What a GIY-YIG Domain Surface Asks of a Small Binder

The target is a GIY-YIG domain-containing protein from Bacillales; domains of this family are best known from enzymes that cut DNA. The binder is an 83-residue miniprotein. Each effect below is a structure prediction model's estimate of the interface, and no experiment has confirmed any of it.

Target sequence: MMIDPHWKLKIEQLANTFMNLTPVEINTLDRYAFPKKGGIYAFTTIDQDECVYVGKSGDLRDRIFDAHLNGKGESSLRDALLGRKKTRKPIPVTTIDELDEYVVDNYSLRFYVIEDITLRGCLEDYLNALLKPVYSVSLSMK
Starting binder: MEELSEEIKKLLEKYGIKAQLYPSGDGRYFLQMAYKTKRGKNVVRVFEFFLPEDADDEEIDEEIKKAIAAFLEIIKEAEEKQQ

Predicted structure:
Amino acid sequence: MMIDPHWKLKIEQLANTFMNLTPVEINTLDRYAFPKKGGIYAFTTIDQDECVYVGKSGDLRDRIFDAHLNGKGESSLRDALLGRKKTRKPIPVTTIDELDEYVVDNYSLRFYVIEDITLRGCLEDYLNALLKPVYSVSLSMK
Amino acid sequence: MEELSEEIKKLLEKYGIKAQLYPSGDGRYFLQMAYKTKRGKNVVRVFEFFLPEDADDEEIDEEIKKAIAAFLEIIKEAEEKQQ
Repeated sequence: MMIDPHWKLKIEQLANTFMNLTPVEINTLDRYAFPKKGGIYAFTTIDQDECVYVGKSGDLRDRIFDAHLNGKGESSLRDALLGRKKTRKPIPVTTIDELDEYVVDNYSLRFYVIEDITLRGCLEDYLNALLKPVYSVSLSMK
Repeated sequence: MEELSEEIKKLLEKYGIKAQLYPSGDGRYFLQMAYKTKRGKNVVRVFEFFLPEDADDEEIDEEIKKAIAAFLEIIKEAEEKQQ
């Protein structure tokens, strides 16, 4: 059993490019900041650049802006932050308005268009395995 | 992450735009640009374009200038709506 060196290099290079993107400030973003394309994304702390959530979607605009930032759809990140899921570091907020303020005040975003479905899934899994973000559910749901 | 030319860097600095150019894994390039308005609105857009594998620096700069021109119109509208 052997690792494909071309695939290994591709995953490592794309992940490094993603991690080196400048984080985007969340406050006052509009929908059009996010492409209607597939990709990966991460929430990181403003002060330490610590990754707290990594995800993927077939539509970054729908998943990030509509669901995660505005509650218009399912959001495992919002559920984890509200304490609706087992998490290591729940935040002390109980209302939607407090949650939205907390996200704006504490986190920044990275997002990266990856339209290949297999590649974005592999990148999400790779990043979750290495970063172990406190709110990502892909590893904790088992 | 791709290095921007000095001409493009100067143009971005003139308008107060932060930018990043990066290739995708599928042959496209993405230019992410950010601008903060006088009243603090965070305007961000991602522009996509294709380049031949052998595109030279001037071909790349021309596509970036088109994206910058489009972003400047978006910034102008964002600044005007806040007045």

The site on the target mixes greasy and charged residues. Leu21, Leu29, Ala33, Phe111, Tyr112 and Val113 offer greasy or aromatic surface. Lys10 and Lys37 are positive; Glu25, Asp30 and Glu115 are negative. The loop from Leu21 to Asp30 runs through the middle.

Each mutant is compared with the reference, the best design so far. A mutant that does better replaces it; otherwise the reference stands. The first reference is the starting binder.

Does combining p.Arg28Ile, p.Gln32Ile and p.Asn42Asp hurt the binder's predicted binding? In the reference, loop residue Arg28 forms a salt bridge with target Glu115. On the strands, Gln32 lies loosely near target Thr22, and Asn42 hydrogen-bonds the backbone of target Glu25 and Thr28 and packs against Leu29.
Result: Yes, it hurts predicted binding badly, and the reference stands. The model finds no reliable placement, so new contacts cannot be read. One possible reason is that a charged Asp42 suits the loop backbone less well than a neutral amide.

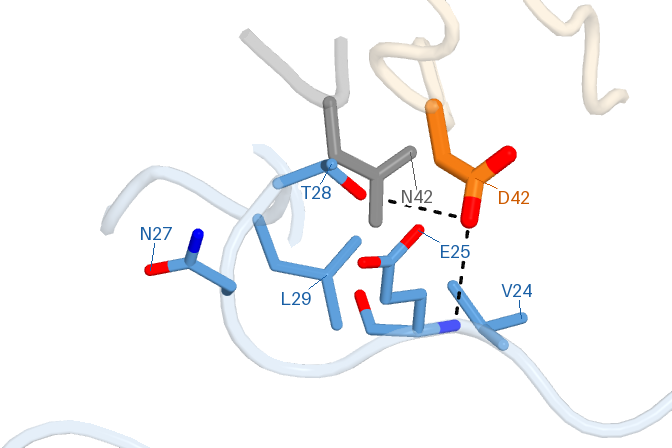
p.Asn42Asp beside target Glu25, Asn27, Thr28 and Leu29, with the old side chain gray, the new one orange and the target blue. Each close-up shows one of several predicted models, with close polar atoms joined by dashes; the text counts only contacts that most of the models share.

I would like to know how the p.Gln20Gly, p.Pro23Arg, p.Arg45Val mutant compares with the reference in predicted affinity. All three sit on strands. Gln20 packs against target Leu21 and Thr22 and hydrogen-bonds the backbone of Thr22; the backbone of Pro23 bonds to Tyr112; Arg45 pairs with Asp30 and packs on Tyr32.
Result: It falls far short of the reference, which is kept. No dependable pose emerges. Val45 has no charge to offer target Asp30, which may contribute.

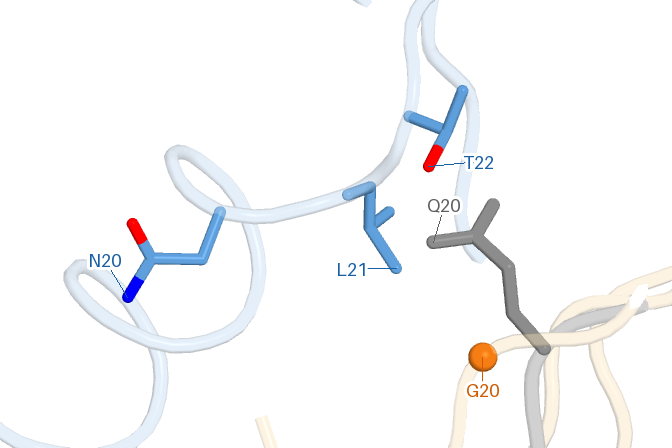
p.Gln20Gly beside target Asn20, Leu21 and Thr22.

Please excuse the basic question, but what do p.Met1Leu, p.Lys36Gly and p.Glu48Trp do to predicted affinity? Met1, in the N-terminal loop, packs against target Asn20 and Leu21. Strand residues Lys36 and Glu48 make salt bridges with target Glu25 and Lys37.
Result: They reduce it greatly, so the reference is unchanged. The interface is not modelled with confidence. Two charged partners disappear at once, a likely but unproven cause.

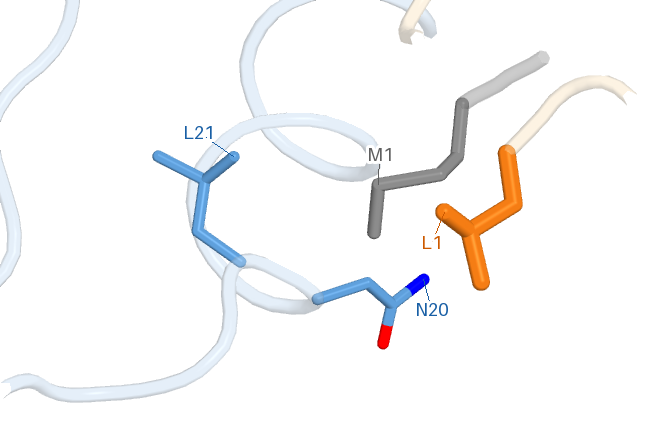
p.Met1Leu beside target Asn20 and Leu21.

Does the mutant p.Pro23Leu, p.Lys41Arg, p.Val44Ser have reduced predicted affinity? Pro23 bonds to target Tyr112 through its backbone, Lys41 lies loosely near Thr28 and Asp30, and Val44 packs against Leu29 and Ala33.
Result: Yes, affinity seems to decrease sharply, and the reference stays. Leu23 keeps the backbone bond and Arg41 has no lasting contact. Ser44 gains a hydrogen bond to the backbone of Thr28 but gives up Leu29, while Met1 and Gln20 lose Leu21. A small polar serine is probably a poor match for this greasy spot.

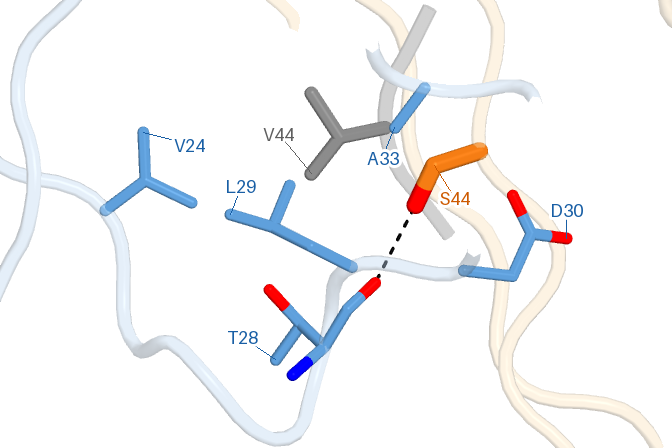
p.Val44Ser beside target Thr28, Leu29 and Ala33.

Do p.Lys41Arg, p.Arg45Val and p.Glu48Asp, all on the third strand, hurt predicted binding? Lys41 touches little, Arg45 pairs with target Asp30, and Glu48 pairs with Lys37.
Result: Yes, they hurt it severely; the reference remains. The model cannot settle on a pose. Asp48 keeps its negative charge but is shorter than glutamate, so it may reach Lys37 less easily.

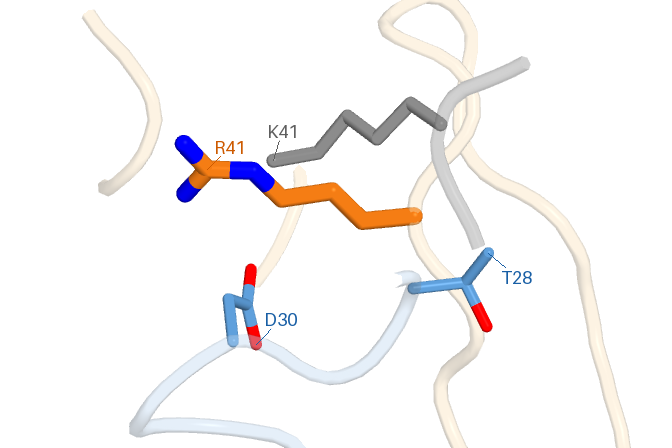
p.Lys41Arg beside target Thr28 and Asp30.

How does the p.Asp26Leu, p.Arg28Tyr, p.Glu48Lys mutant compare with the reference in predicted affinity? Asp26, in a loop, sits near target Glu115, which has the same charge. Arg28 pairs with Glu115, and Glu48 with Lys37.
Result: It falls well short, and the reference is retained. Tyr28 still hydrogen-bonds Glu115, but Lys48 loses its salt bridge. Two positive charges, Lys48 and target Lys37, would be expected to repel.

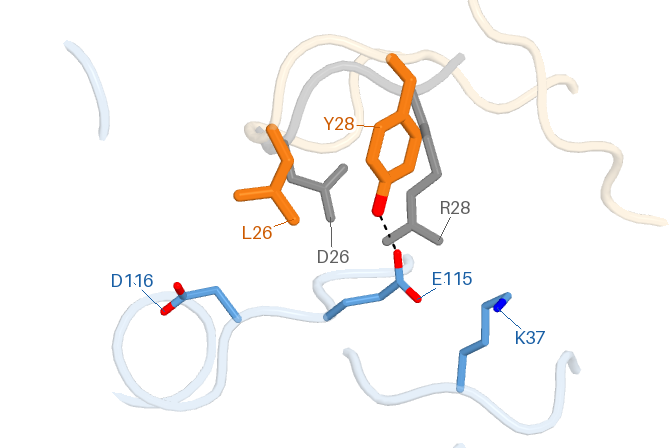
p.Arg28Tyr and p.Asp26Leu beside target Lys37, Glu115 and Asp116.

What do p.Ser24Thr, p.Gly25Asn and p.Lys36Leu do to predicted affinity? Loop residues Ser24 and Gly25 graze target Val113 and the Lys10 and Leu14 region, while Lys36 holds Glu25 by a salt bridge.
Result: They lower it by a large margin, so the reference carries on. Leu36 and Asn25 keep no firm contact, Met1 lets go of Asn20 and Leu21, and Gly40 gains a backbone bond to Thr28. An uncharged leucine cannot pair with Glu25, a plausible part of the loss.

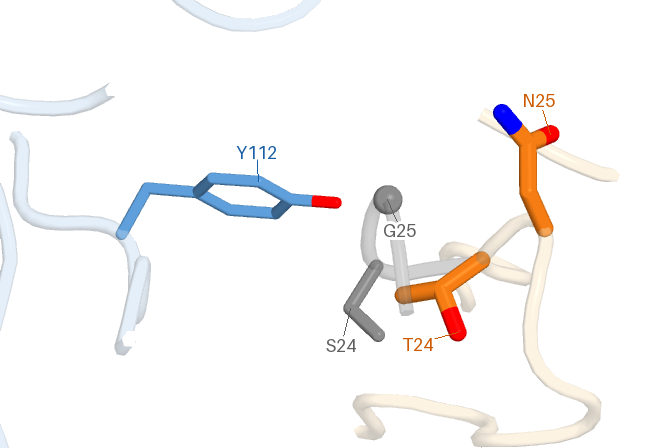
p.Gly25Asn and p.Ser24Thr near target Tyr112, with the old binder laid onto the new pose.

Does the mutant p.Tyr22His, p.Gly25Lys, p.Arg45Ala have reduced predicted affinity? Tyr22 packs on target Leu21 and Tyr112, Gly25 passes close to Lys10 and Leu14, and Arg45 pairs with Asp30.
Result: Yes, affinity seems to drop steeply, and the reference is kept. No trustworthy pose is found. Lys25 would bring a positive charge near target Lys10, which may add repulsion.

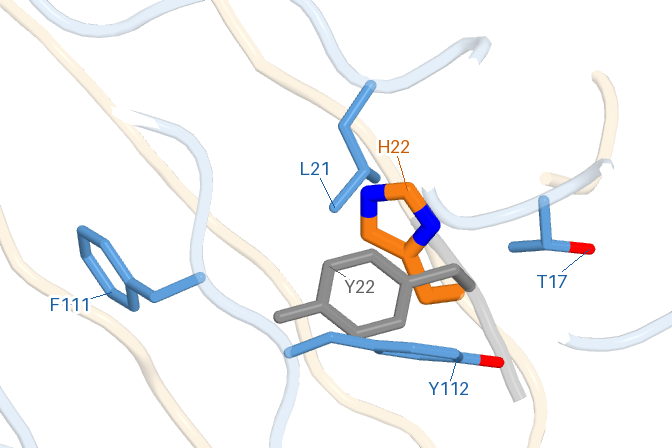
p.Tyr22His near target Leu21, Phe111 and Tyr112, with the variant laid onto the earlier design's pose.

Do p.Gln20Asp, p.Phe30Tyr and p.Gln82Glu hurt predicted binding? Gln20 packs on target Leu21 and Thr22 and bonds to the backbone of Thr22. Phe30, on the second strand, packs on Val113. Gln82, in the second helix, touches nothing on the target.
Result: No, they help, and this mutant becomes the reference. Asp20 keeps the backbone bond and adds another to Thr22, and Tyr30 packs on Lys37 as well as Val113. The extra bond may help, though the shares of the three mutations are unknown. The gain comes even as the Arg28 salt bridge with Glu115 is lost.

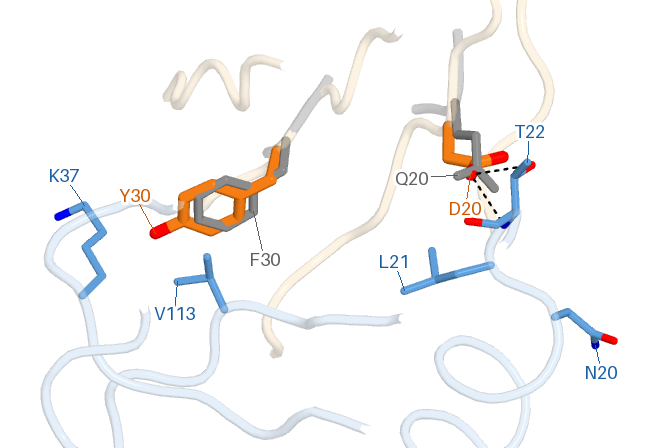
p.Gln20Asp and p.Phe30Tyr beside target Leu21, Thr22, Lys37 and Val113.

How does the p.Met1Asp, p.Asn42Arg mutant compare with the new reference in predicted affinity? Met1 now also bonds to target Thr17 through its backbone, besides packing on Asn20 and Leu21. Asn42 bonds to the backbone of Glu25, Asn27 and Thr28.
Result: It falls far below the reference, which stands. The pose is not reliable. A large, charged Arg42 probably fits the loop backbone less well than a compact amide.

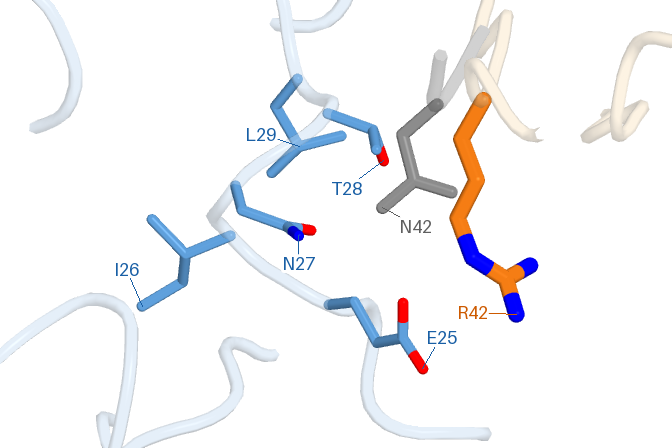
p.Asn42Arg beside target Glu25, Asn27, Thr28 and Leu29.

What do p.Asp26Gly and p.Lys36Leu do to predicted affinity? Asp26 lies loosely near target Glu115, and Lys36 pairs with Glu25.
Result: They reduce it, though not drastically, and the reference is unchanged. Neither new residue holds the target, and contacts by Met1, Pro23 and Gly25 also fade. Losing the charge opposite Glu25 is a reasonable suspect.

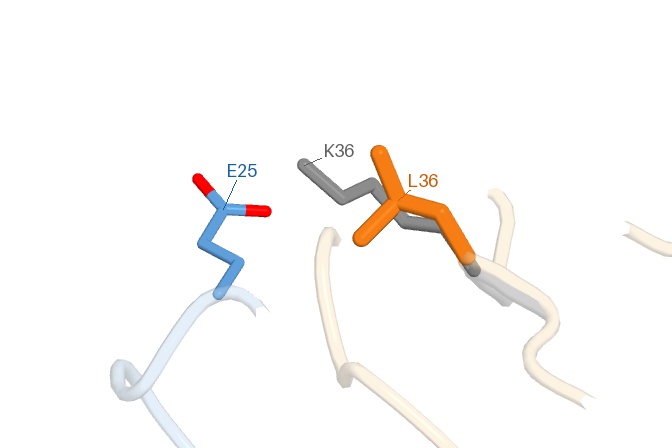
p.Lys36Leu beside target Glu25.

Does the mutant p.Ser24Val, p.Phe50Lys have reduced predicted affinity? Ser24 brushes target Leu14, Val113, Ile114 and Leu119; Phe50, in another loop, touches nothing.
Result: Yes, affinity seems to decrease clearly, so the reference stays. Neither new residue makes a steady contact. Met1 loses Leu21, and Pro23 and Gly25 lose their backbone bonds, but the contacts do not show why.

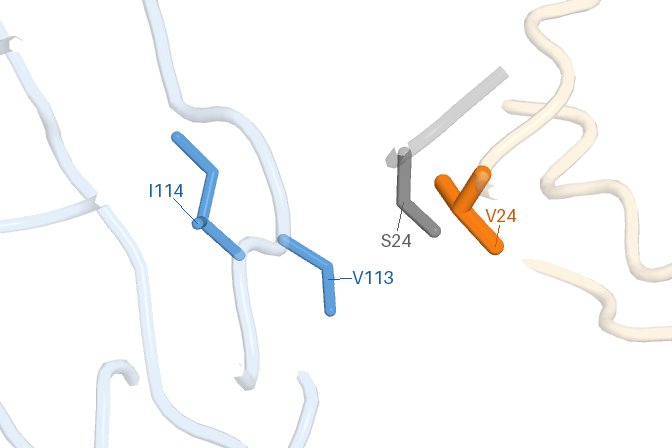
p.Ser24Val beside target Val113 and Ile114.

Do p.Met1Gln, p.Gln32Glu and p.Arg45Lys hurt predicted binding? Met1 packs on target Asn20 and Leu21, Gln32 sits loosely near Thr22, Val24 and Phe111, and Arg45 pairs with Asp30.
Result: Yes, they hurt it heavily; the reference is retained. The model offers no firm pose. Lys45 keeps the positive charge, so charge at that position alone does not explain the loss.

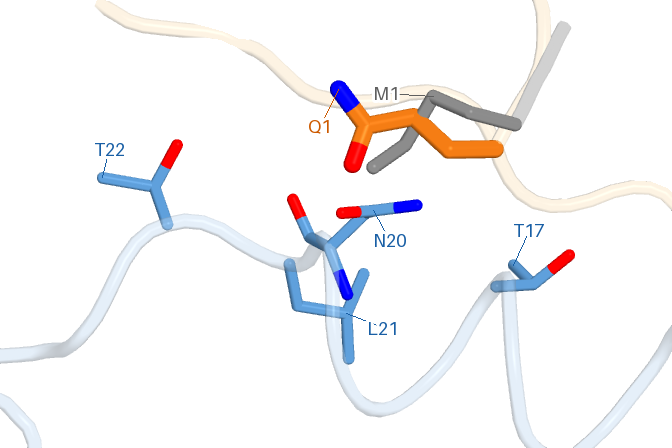
p.Met1Gln near target Thr17, Asn20 and Leu21, with the variant laid onto the earlier design's pose.

How does the p.Asp20Asn, p.Tyr30Phe mutant compare with the reference in predicted affinity? Asp20 bonds to target Thr22 and its backbone and packs on Leu21, while Tyr30 packs on Lys37 and Val113.
Result: It falls short, and the reference is kept. Asn20 loses the bond to the Thr22 backbone; Phe30 keeps its packing. The salt bridge from Arg28 to Glu115 returns without rescuing the design. The missing bond may matter, but the two mutations are not separated.

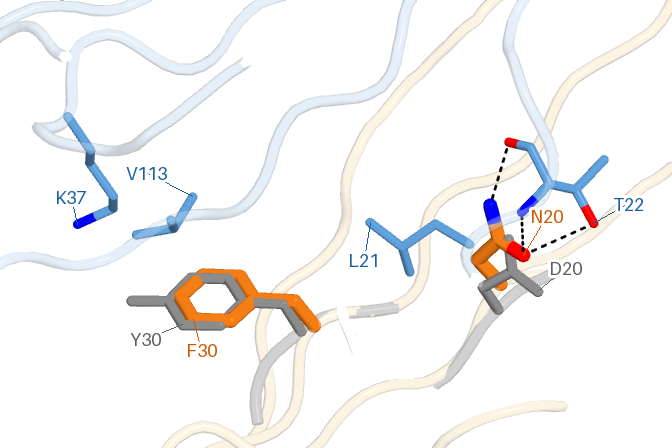
p.Asp20Asn and p.Tyr30Phe beside target Leu21, Thr22, Lys37 and Val113.

What do p.Gln32Tyr and p.Asn42Lys do to predicted affinity? Gln32 makes only loose contacts with target Thr22, Val24 and Phe111, while Asn42 bonds to the backbone of Glu25, Asn27 and Thr28.
Result: They cut it substantially, and the reference remains. Again the pose cannot be trusted. A charged Lys42 likely replaces the neutral amide poorly.

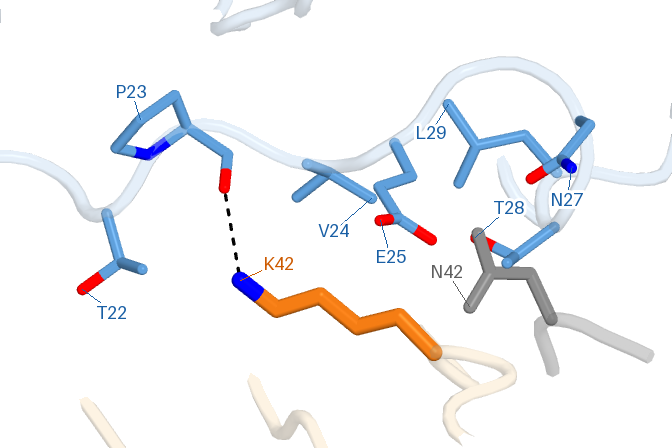
p.Asn42Lys beside target Glu25, Asn27, Thr28 and Leu29.

Does the mutant p.Ala34Gln, p.Ala70Glu have reduced predicted affinity? Ala34, on the second strand, and Ala70, in the second helix, both lack steady contact with the target.
Result: No, affinity seems to increase, and this mutant becomes the reference. Gln34 bonds to the backbone of Thr22 and Pro23 and packs on Val24, while Glu70 still touches nothing. The longer, polar glutamine probably helps by reaching the loop, although Glu70 arrived with it.

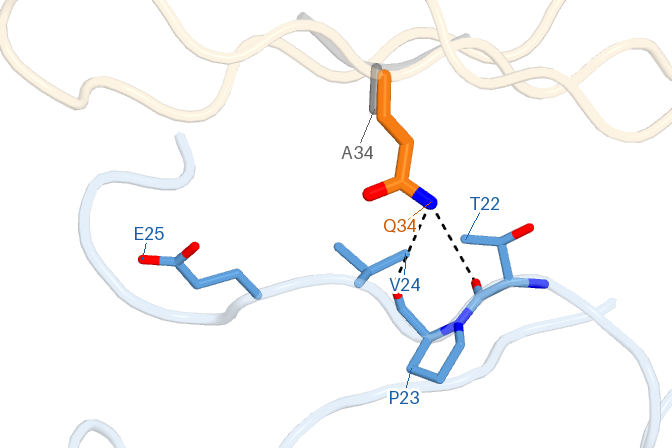
p.Ala34Gln beside target Thr22, Pro23 and Val24.

This last mutant is the best design overall, predicted to be far better than the starting binder. It carries p.Gln20Asp, p.Phe30Tyr, p.Ala34Gln, p.Ala70Glu and p.Gln82Glu.

Final binder: MEELSEEIKKLLEKYGIKADLYPSGDGRYYLQMQYKTKRGKNVVRVFEFFLPEDADDEEIDEEIKKAIAEFLEIIKEAEEKEQ

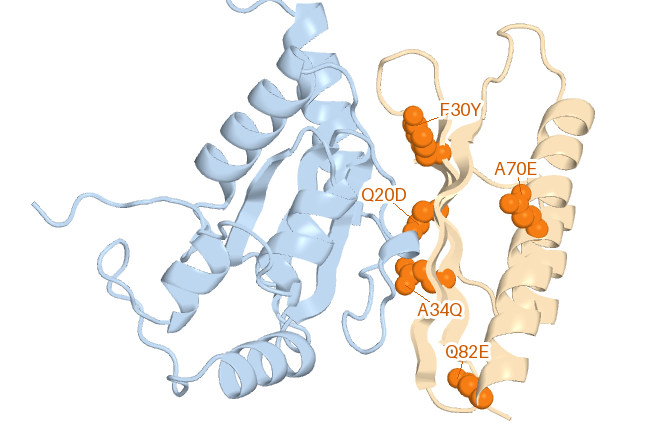
The whole final complex, with the target pale blue, the binder pale orange and the side chains that differ from the start as orange spheres.

What does this target want from a binder? The predictions favor polar side chains along the target's 22 to 28 loop: Asp20 and Gln34 at one end, and a neutral Asn42 farther along. Asp, Arg and Lys at position 42 all came with large predicted losses, always in company. The model also favors charges that match: Lys36 for target Glu25, Arg45 for Asp30, Glu48 for Lys37. Changes there accompanied losses every time, even when Lys45 or Asp48 kept the charge, so size and shape may count too. By contrast, the Arg28 salt bridge with Glu115 looks dispensable. Greasy or aromatic residues suit the rest: Met1 and Tyr22 by Leu21, Val44 by Leu29 and Ala33, Tyr30 by Val113, and Val46, never varied, by Pro35 and Phe111. Best avoided are uncharged or oppositely charged replacements at the salt bridges, charged ones at position 42, and casual changes to the loop at Ser24 and Gly25. Since most mutations were tried in groups, these remain leanings, not rules.